User: A phenylalanine on one strand of the target, a YybH family protein from unclassified Paraflavitalea, lies against the last helix of an 83-residue minibinder. What surrounds it?

The target is: MLDTKKLEQAFGQGARSRKAEAAHRGFAGAVAALETFYYAFNNRDIDAMHDVWDEVDQIQLNNPVGGIIRGREEVMALYTRIFYGHARVWVELSDIFYYASEEMVVFAGTEHGAFTREGITIPLKIRTTRLFTYRDHHPHQWVQVHHHGSIDDADVLQRYQAAVL

The starting binder is: SANLEEARAAVEELRRMLKSGDYELEDAEEVLARIVERVTSAEIKEKIAADLRELRAELGDDTEKAKEGKLLIDVLLEVFEYF

Structure prediction before any mutation:
């Protein structure tokens, strides 16, 4: 039976590392892992990012602009490019609903953010799903196994809504 | 695909802006965002990136406006590398 509710918190540039709390079984540990992901991303902490993702070959990241990235090597190569690239990128997840069991939590919401380089800014708005599982072997921890992002295009959505109403 | 066609139309709008130099930065940023919104697959990304590299090569580097135009393209290409 899934527990499904709205999470009233948002996680962005103020996110803190909660790695110790992410080791705890139960929903609060999954929320700690989610917050730790945004800490790692927004602070460009590659070591924390390594720890937030599971160590198995089946992890997957569906990039919002395009492409599917599978496996730990490729996922971490992506974050290395982002963290050590020319631009500054930040994201915040809000409007979060979750679907939780004892061993898996799906968080779904909206990511807002910006990509900024040398005074040029591209705003980011991404419909986002993140899947966490509890790794029941050492080190015991909630870890991300899947992410899907889609660029939110209000103009296309508006045209679709007009056509179907 | 309609996404590819719309993305290419936005690249052509960007081309006109950058070649004329007659644009506000905010307007160029809006065109960049529109291009990102239409790049929904690896195939589209590859084709649009090629178009952007061609446009970049058409710009000079003898004015601040031309340098800004190349930077606008480079920012978008960096987005394609990350997302």
């Amino acid at each position: 039976m899934l527990d499904t509710k709205k999470l009233e918190q948002a996680f962005g540039q103020g996110a803190r590392s909660r790695k110790a709390e992410a080791a705890h079984r139960g929903f609060a540990g999954a929320v700690a892992a989610l917050e730790t992901f945004y800490y790692a991303f927004n602070n460009r902490d590659i070591d924390a990012m390594h720890d937030v993702w599971d160590e198995v070959d089946q992890i997957q990241l569906n990039n919002p602009v395009g492409g599917i990235i599978r496996g730990r090597e490729e996922v971490m190569a992506l974050y290395t490019r982002i963290f050590y690239g020319h631009a500054r990128v930040w994201v915040e997840l809000s409007d979060i609903f979750y679907y939780a069991s004892e061993e898996m939590v799906v968080f779904a919401g909206t990511e807002h953010g910006a990509f900024t380089r040398e005074g040029i800014t591209i705003p980011l708005k991404i419909r986002t799903t993140r899947l966490f599982t509890y790794r029941d072997h050492h080190p015991h921890q909630w870890v991300q196994v899947h992410h899907h992002g889609s660029i939110d295009d209000a103009d296309v959505l508006q045209r679709y809504q007009a056509a179907v109403l | 695909s309609a996404n590819l066609e719309e993305a290419r139309a936005a690249v052509e709008e960007l081309r006109r802006m950058l070649k004329s130099g007659d644009y506000e930065l905010e307007d160029a940023e809006e065109v960049l965002a529109r291009i990102v919104e239409r790049v929904t697959s690896a195939e589209i990304k590859e084709k649009i990136a090629a178009d952007l590299r061609e446009l970049r090569a058409e710009l000079g580097d003898d004015t601040e406006k031309a340098k800004e135009g190349k930077l606008l393209i480079d920012v978008l290409l960096e987005v394609f590398e990350y997302f």

Advisor: That is target F115, near R117, I120 and I122, all facing binder helix 4. The binder's tail reaches the target loop at P64 and V65. Every structure and outcome here is a model's prediction, untested by experiment.

User: The first round is V36L/L71N. Binder V36 grazes target V65 and I151, while L71 rests on E118 and I120. Is this likely to harm binding?

Advisor: Yes, it is predicted to be harmful. L36 makes only glancing contacts, and N71 keeps target E118 but loses I120. A polar amide probably covers isoleucine poorly, though either change could be responsible.

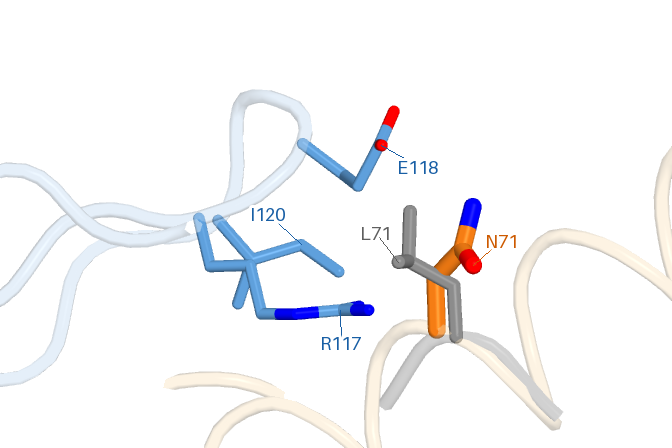
Binder L71N near target R117, E118 and I120, with the old side chain gray, the new one orange and target residues blue. Throughout, dashed lines are the polar contacts of just the one model drawn; the description keeps to bonds found in a majority of the models.

User: Binder F80 only brushes target V65. How does F80L affect binding strength?

Advisor: Predicted strength decreases. L80 still brushes that valine, but binder V75 and E78 lose target F115. The ring may help position helix 4 indirectly.

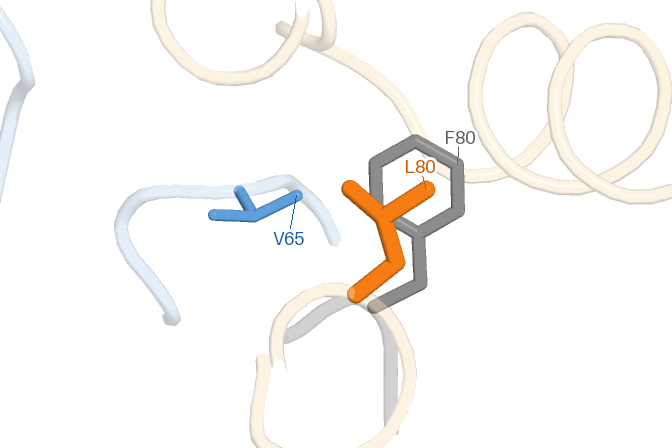
Binder F80L beside target V65.

User: Binder E37 lies against target I151. E78 forms a salt bridge with R117, hydrogen bonds to the H86 and A87 backbone, and touches F115. What does E37P/E78R do to affinity?

Advisor: Predicted affinity falls sharply, and the model cannot place the binder with confidence. Proline could disrupt helix 2, and arginine would bring a positive charge to target R117, but their effects cannot be separated.

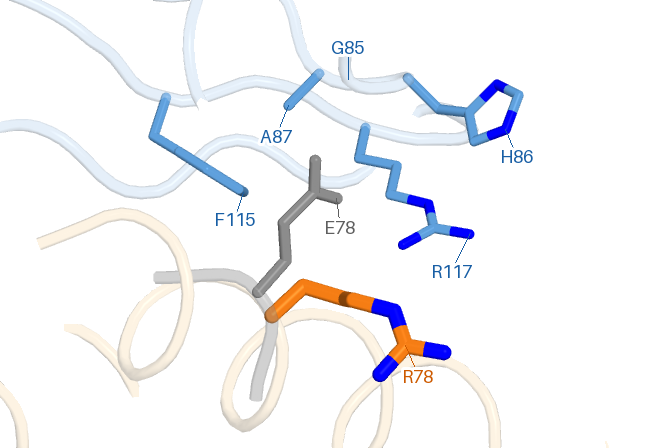
Binder E78R with target H86, A87, F115 and R117.

User: Binder L72 sits against target I120. What is the effect of L72F?

Advisor: Positive, by prediction, so it becomes the best design so far. F72 retains target I120, and binder K45 now rests on target G66. The broader ring may cover the isoleucine more fully.

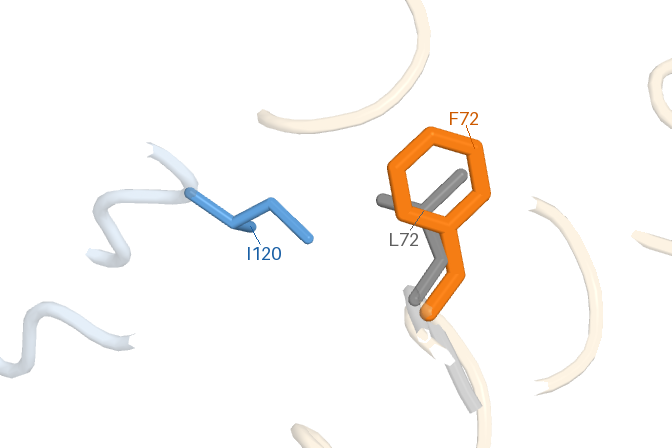
Binder L72F beside target I120.

User: Binder A42 skims target G66 and G67, and L71 still meets E118 and I120. Is A42I/L71V worth synthesizing for tighter binding?

Advisor: No, it is expected to bind worse. I42 settles on target G66 and V71 keeps both partners, but binder K45 loses its hydrogen bond to G66, and V39 leaves target V65. Crowding at that loop or valine's shorter reach could explain it.

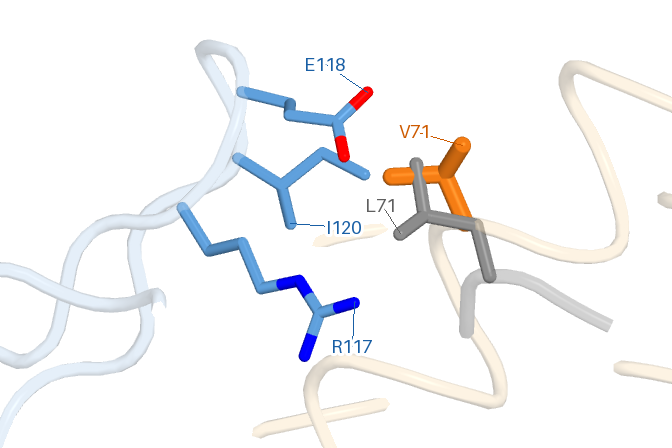
Binder L71V with target R117, E118 and I120.

User: Is L71Q alone likely to hurt, replacing that same leucine on target E118 and I120?

Advisor: Yes, the predicted harm is large. Q71 holds target E118 but gives up I120, and binder K45 loses target G66. This isolated change suggests that position 71 needs a nonpolar side chain to cover the isoleucine.

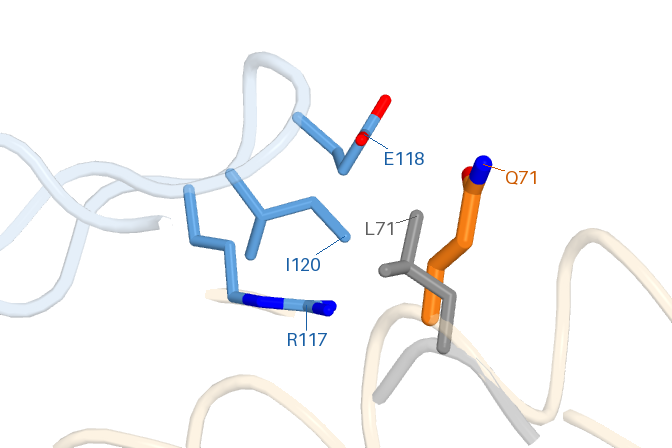
Binder L71Q with target R117, E118 and I120.

User: Next is L71K/V75T. Besides the leucine's contacts, binder V75 nestles among target F115, R117, I120 and I122. What happens to binding strength?

Advisor: It decreases in the model. K71 also loses target I120. T75 keeps valine's neighbors but brings a hydroxyl into a mostly greasy patch, so both changes may contribute.

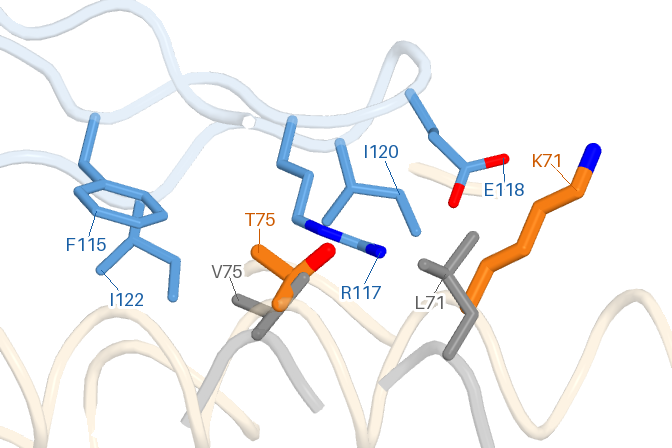
Binder L71K/V75T with target F115, R117, E118, I120 and I122.

User: In the best design so far, binder V36 contacts target I122 and F80 contacts V65. How does V36M/F80Y affect affinity?

Advisor: Computed affinity decreases. M36 stays on target I122, while Y80 has no lasting target contact and binder V39 loses target V65. The added hydroxyl may be unwelcome beside valine, but its effect is not isolated.

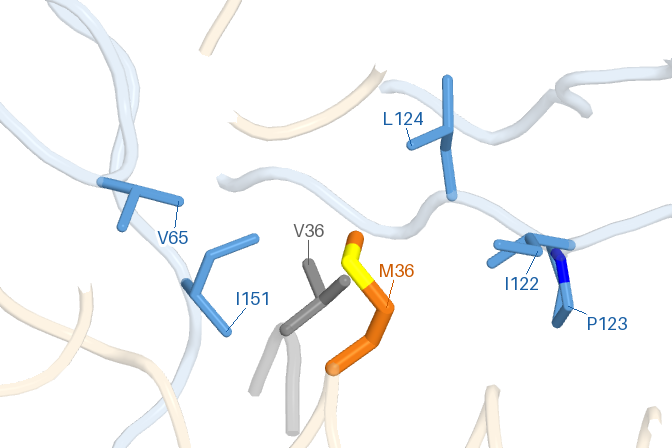
Binder V36M with target V65, I122, P123, L124 and I151.

User: Binder L25 lightly touches target G119 and I120, and D74 grazes R117. What is your short verdict on L25A/D74S?

Advisor: Strongly negative, as modelled. A25 loses touch with the target, and S74 still grazes R117. Such faint contacts do not explain the drop. Leucine may support the binder's fold, or aspartate may attract the arginine from a distance.

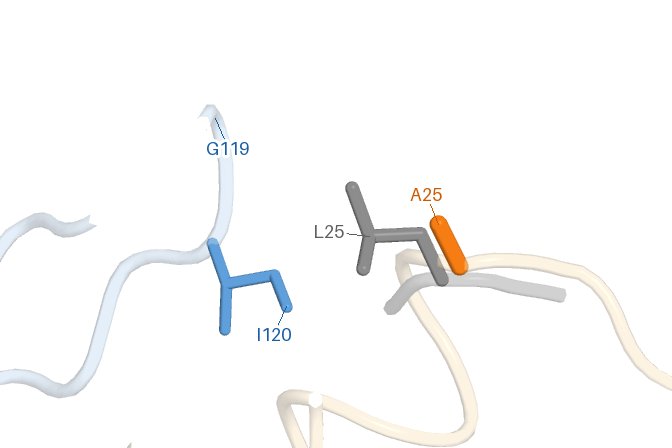
Binder L25A near target G119 and I120.

User: Binder V79 leans on target F115. Is V79F worth making?

Advisor: Yes, it is predicted to bind better and becomes the best design so far, alongside L72F. F79 reaches target I122 and L124 as well as F115. It probably fills hydrophobic space that valine leaves open, outweighing the backbone hydrogen bond that binder F83 loses to target G66.

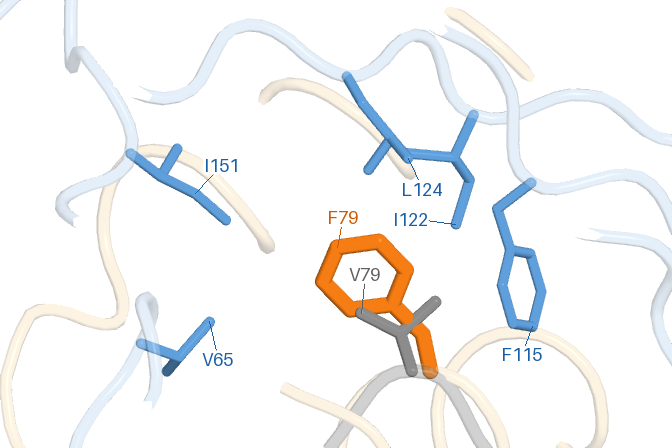
Binder V79F with target V65, F115, I122, L124 and I151.

User: Binder R38 pairs with target D155 and lies near the like charge of R159. Is R38K likely to be harmful?

Advisor: No, it is predicted to be neutral, and it is not kept. K38 forms salt bridges with target D153 and D155, so either positive side chain seems to serve.

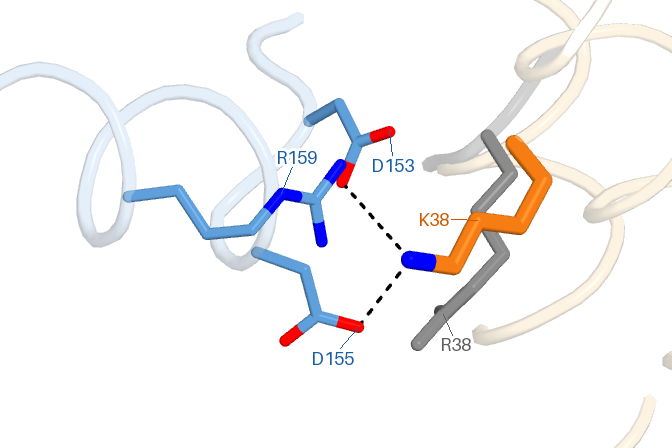
Binder R38K with target D153, D155 and R159.

User: Binder E37 now sits near the acidic target residues D153 and D155, while E78 retains its salt bridge and backbone hydrogen bonds. What is the impact of E37N/E78K?

Advisor: Predicted binding weakens greatly. N37 touches target D153 without the charge clash. K78 lies against target F115 and R117 but loses the salt bridge and hydrogen bonds, making it the likelier cause.

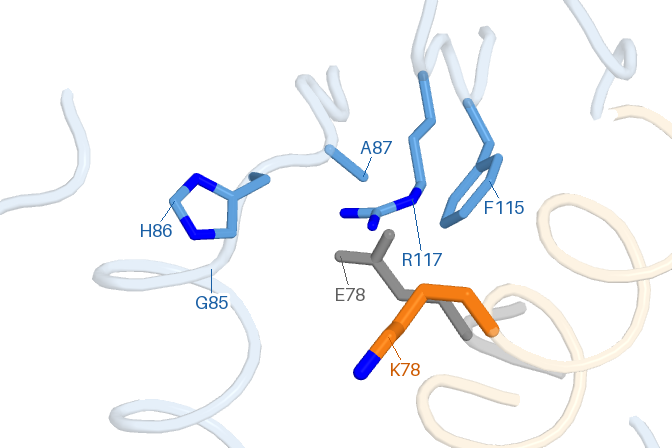
Binder E78K with target H86, A87, F115 and R117.

User: How does affinity respond to E78I alone, replacing the glutamate that links target R117 to H86 and A87?

Advisor: Modelled affinity drops steeply. I78 merely rests against target R117. An uncharged replacement also fares badly, which suggests that the carboxylate's own interactions matter and that repulsion is not the whole explanation.

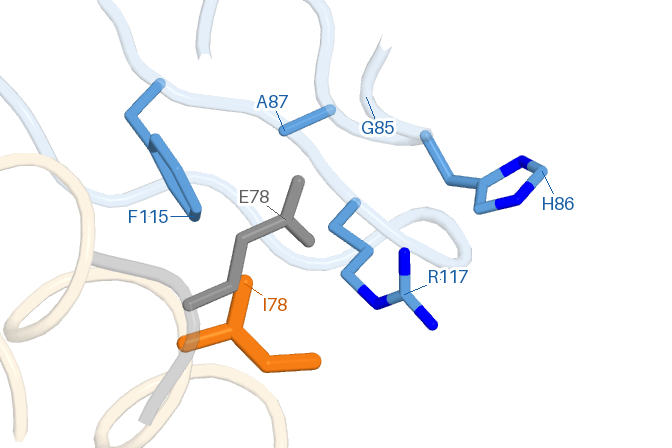
Binder E78I with target H86, A87, F115 and R117.

User: Binder E6, in helix 1, forms a salt bridge with target R159. What does E6Y do?

Advisor: Neutral, in the prediction, so E6 stays. Y6 lies against target V156, R159 and Y160, apparently trading the charge pair for packing of similar value.

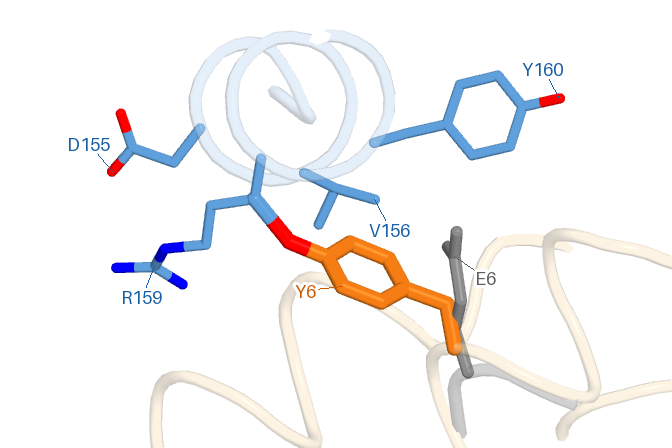
Binder E6Y with target V156, R159 and Y160.

User: The binder's last residue, F83, rests on target P64 and L124 and shares a backbone hydrogen bond with V65. Is F83Q worth synthesizing?

Advisor: No, it is expected to bind much worse. Q83 contacts target N63 and V65 but loses both packing partners and that hydrogen bond. The ring probably anchors the tail on a nonpolar surface that suits an amide poorly.

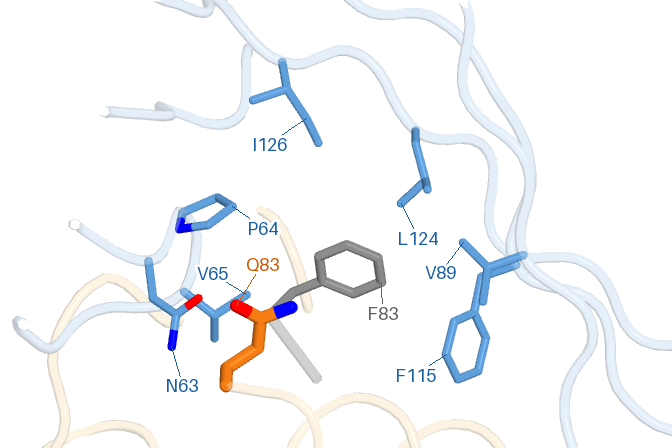
Binder F83Q with target N63, P64, V65 and L124.

User: Binder D74 just reaches target R117, and V75 sits among F115, R117, I120 and I122. Is D74E/V75L likely to do harm?

Advisor: Yes, severe harm is predicted. Both new residues keep the old partners, so the contacts give little explanation. Leucine may be too bulky for valine's niche, but D74E could also be responsible.

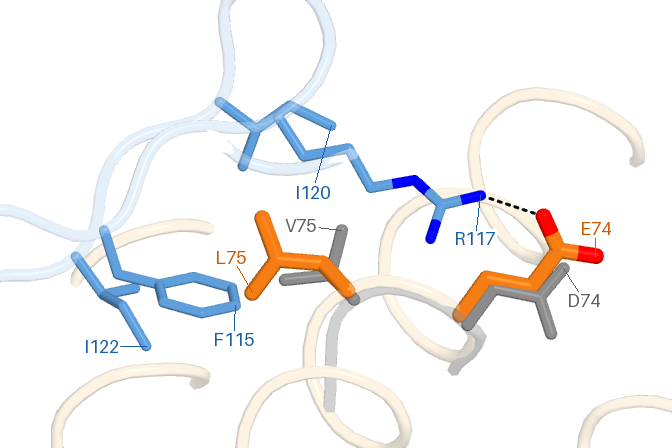
Binder D74E/V75L with target F115, R117, I120 and I122.

User: What does F83S do to binding strength, replacing the ring that lies on target P64 and L124?

Advisor: Computed strength falls a long way. S83 only skims target N63, V65 and L78, and the backbone hydrogen bond is gone. As with glutamine, the missing hydrophobic bulk is the likely reason.

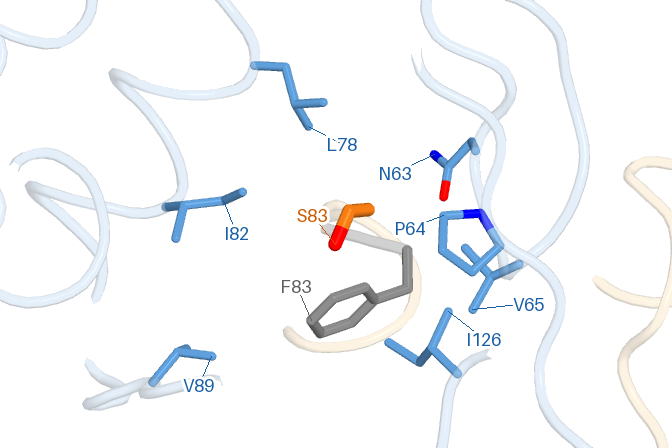
Binder F83S with target N63, P64, V65 and L78.

User: Binder E29 touches target T121 and hydrogen bonds to its backbone, while A49 has no consistent target contact. What does E29K/A49K do to affinity?

Advisor: Predicted affinity increases, and both changes are kept. K29 lightly touches target G119, I120 and Y160, and K49 has no steady partner. Binder E37 gains a hydrogen bond to the target's L157 backbone and no longer sits near D153. Binder R38 also escapes target R159, though E6 loses its salt bridge. A shifted pose with less repulsion may explain the gain, but neither lysine can be credited alone.

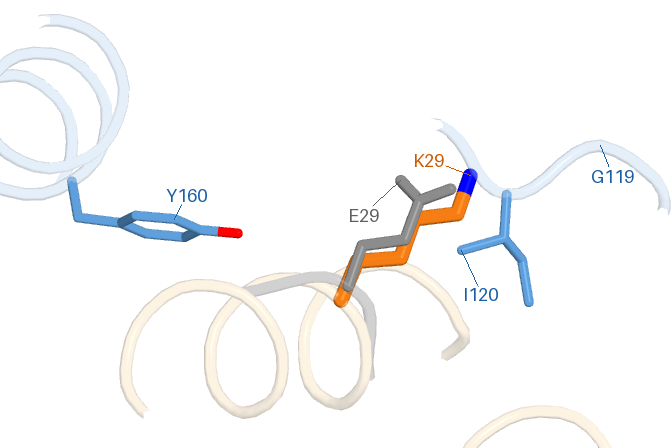
Binder E29K near target G119, I120 and Y160, with the old binder laid onto the new pose.

User: Which design is best overall?

Advisor: It carries E29K/A49K/L72F/V79F and is predicted to bind far better than the start, with a confidently modelled interface.

Its sequence is: SANLEEARAAVEELRRMLKSGDYELEDAKEVLARIVERVTSAEIKEKIKADLRELRAELGDDTEKAKEGKLFIDVLLEFFEYF

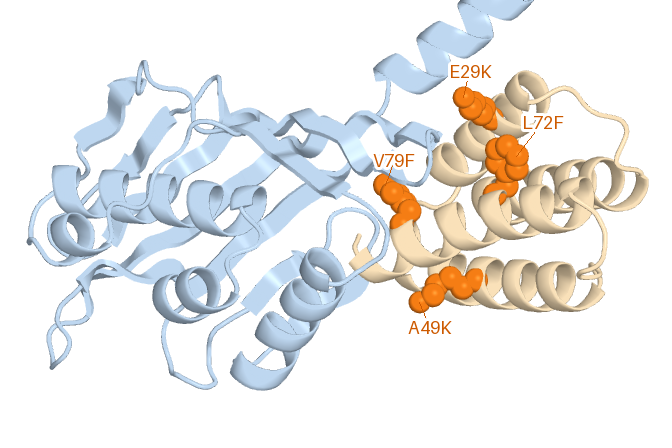
The final complex, with the target pale blue, the binder pale orange and side chains that differ from the start as orange spheres.

User: What does this target want from a binder?

Advisor: The predictions favor a largely hydrophobic face on binder helix 4, with one well-placed acid. Leucine at 71 and phenylalanine at 72 cover target I120, and phenylalanine at 79 spans target F115, I122 and L124. Glutamate at 78 ties target R117 to the H86 and A87 backbone. Phenylalanine at 83 holds the tail against target P64 and L124. Binder Y82 contacts target R81, I82, V89 and F115, but no round tests it.

They also favor keeping binder F80 and, less certainly, V75, D74 and L25, which change only in pairs. The lysines at 29 and 49 are favored together. Position 38 tolerates arginine or lysine, and position 6 glutamate or tyrosine.

The changes to avoid, by these predictions, are polar side chains at binder positions 71 and 83, and a basic or nonpolar replacement for the glutamate at 78.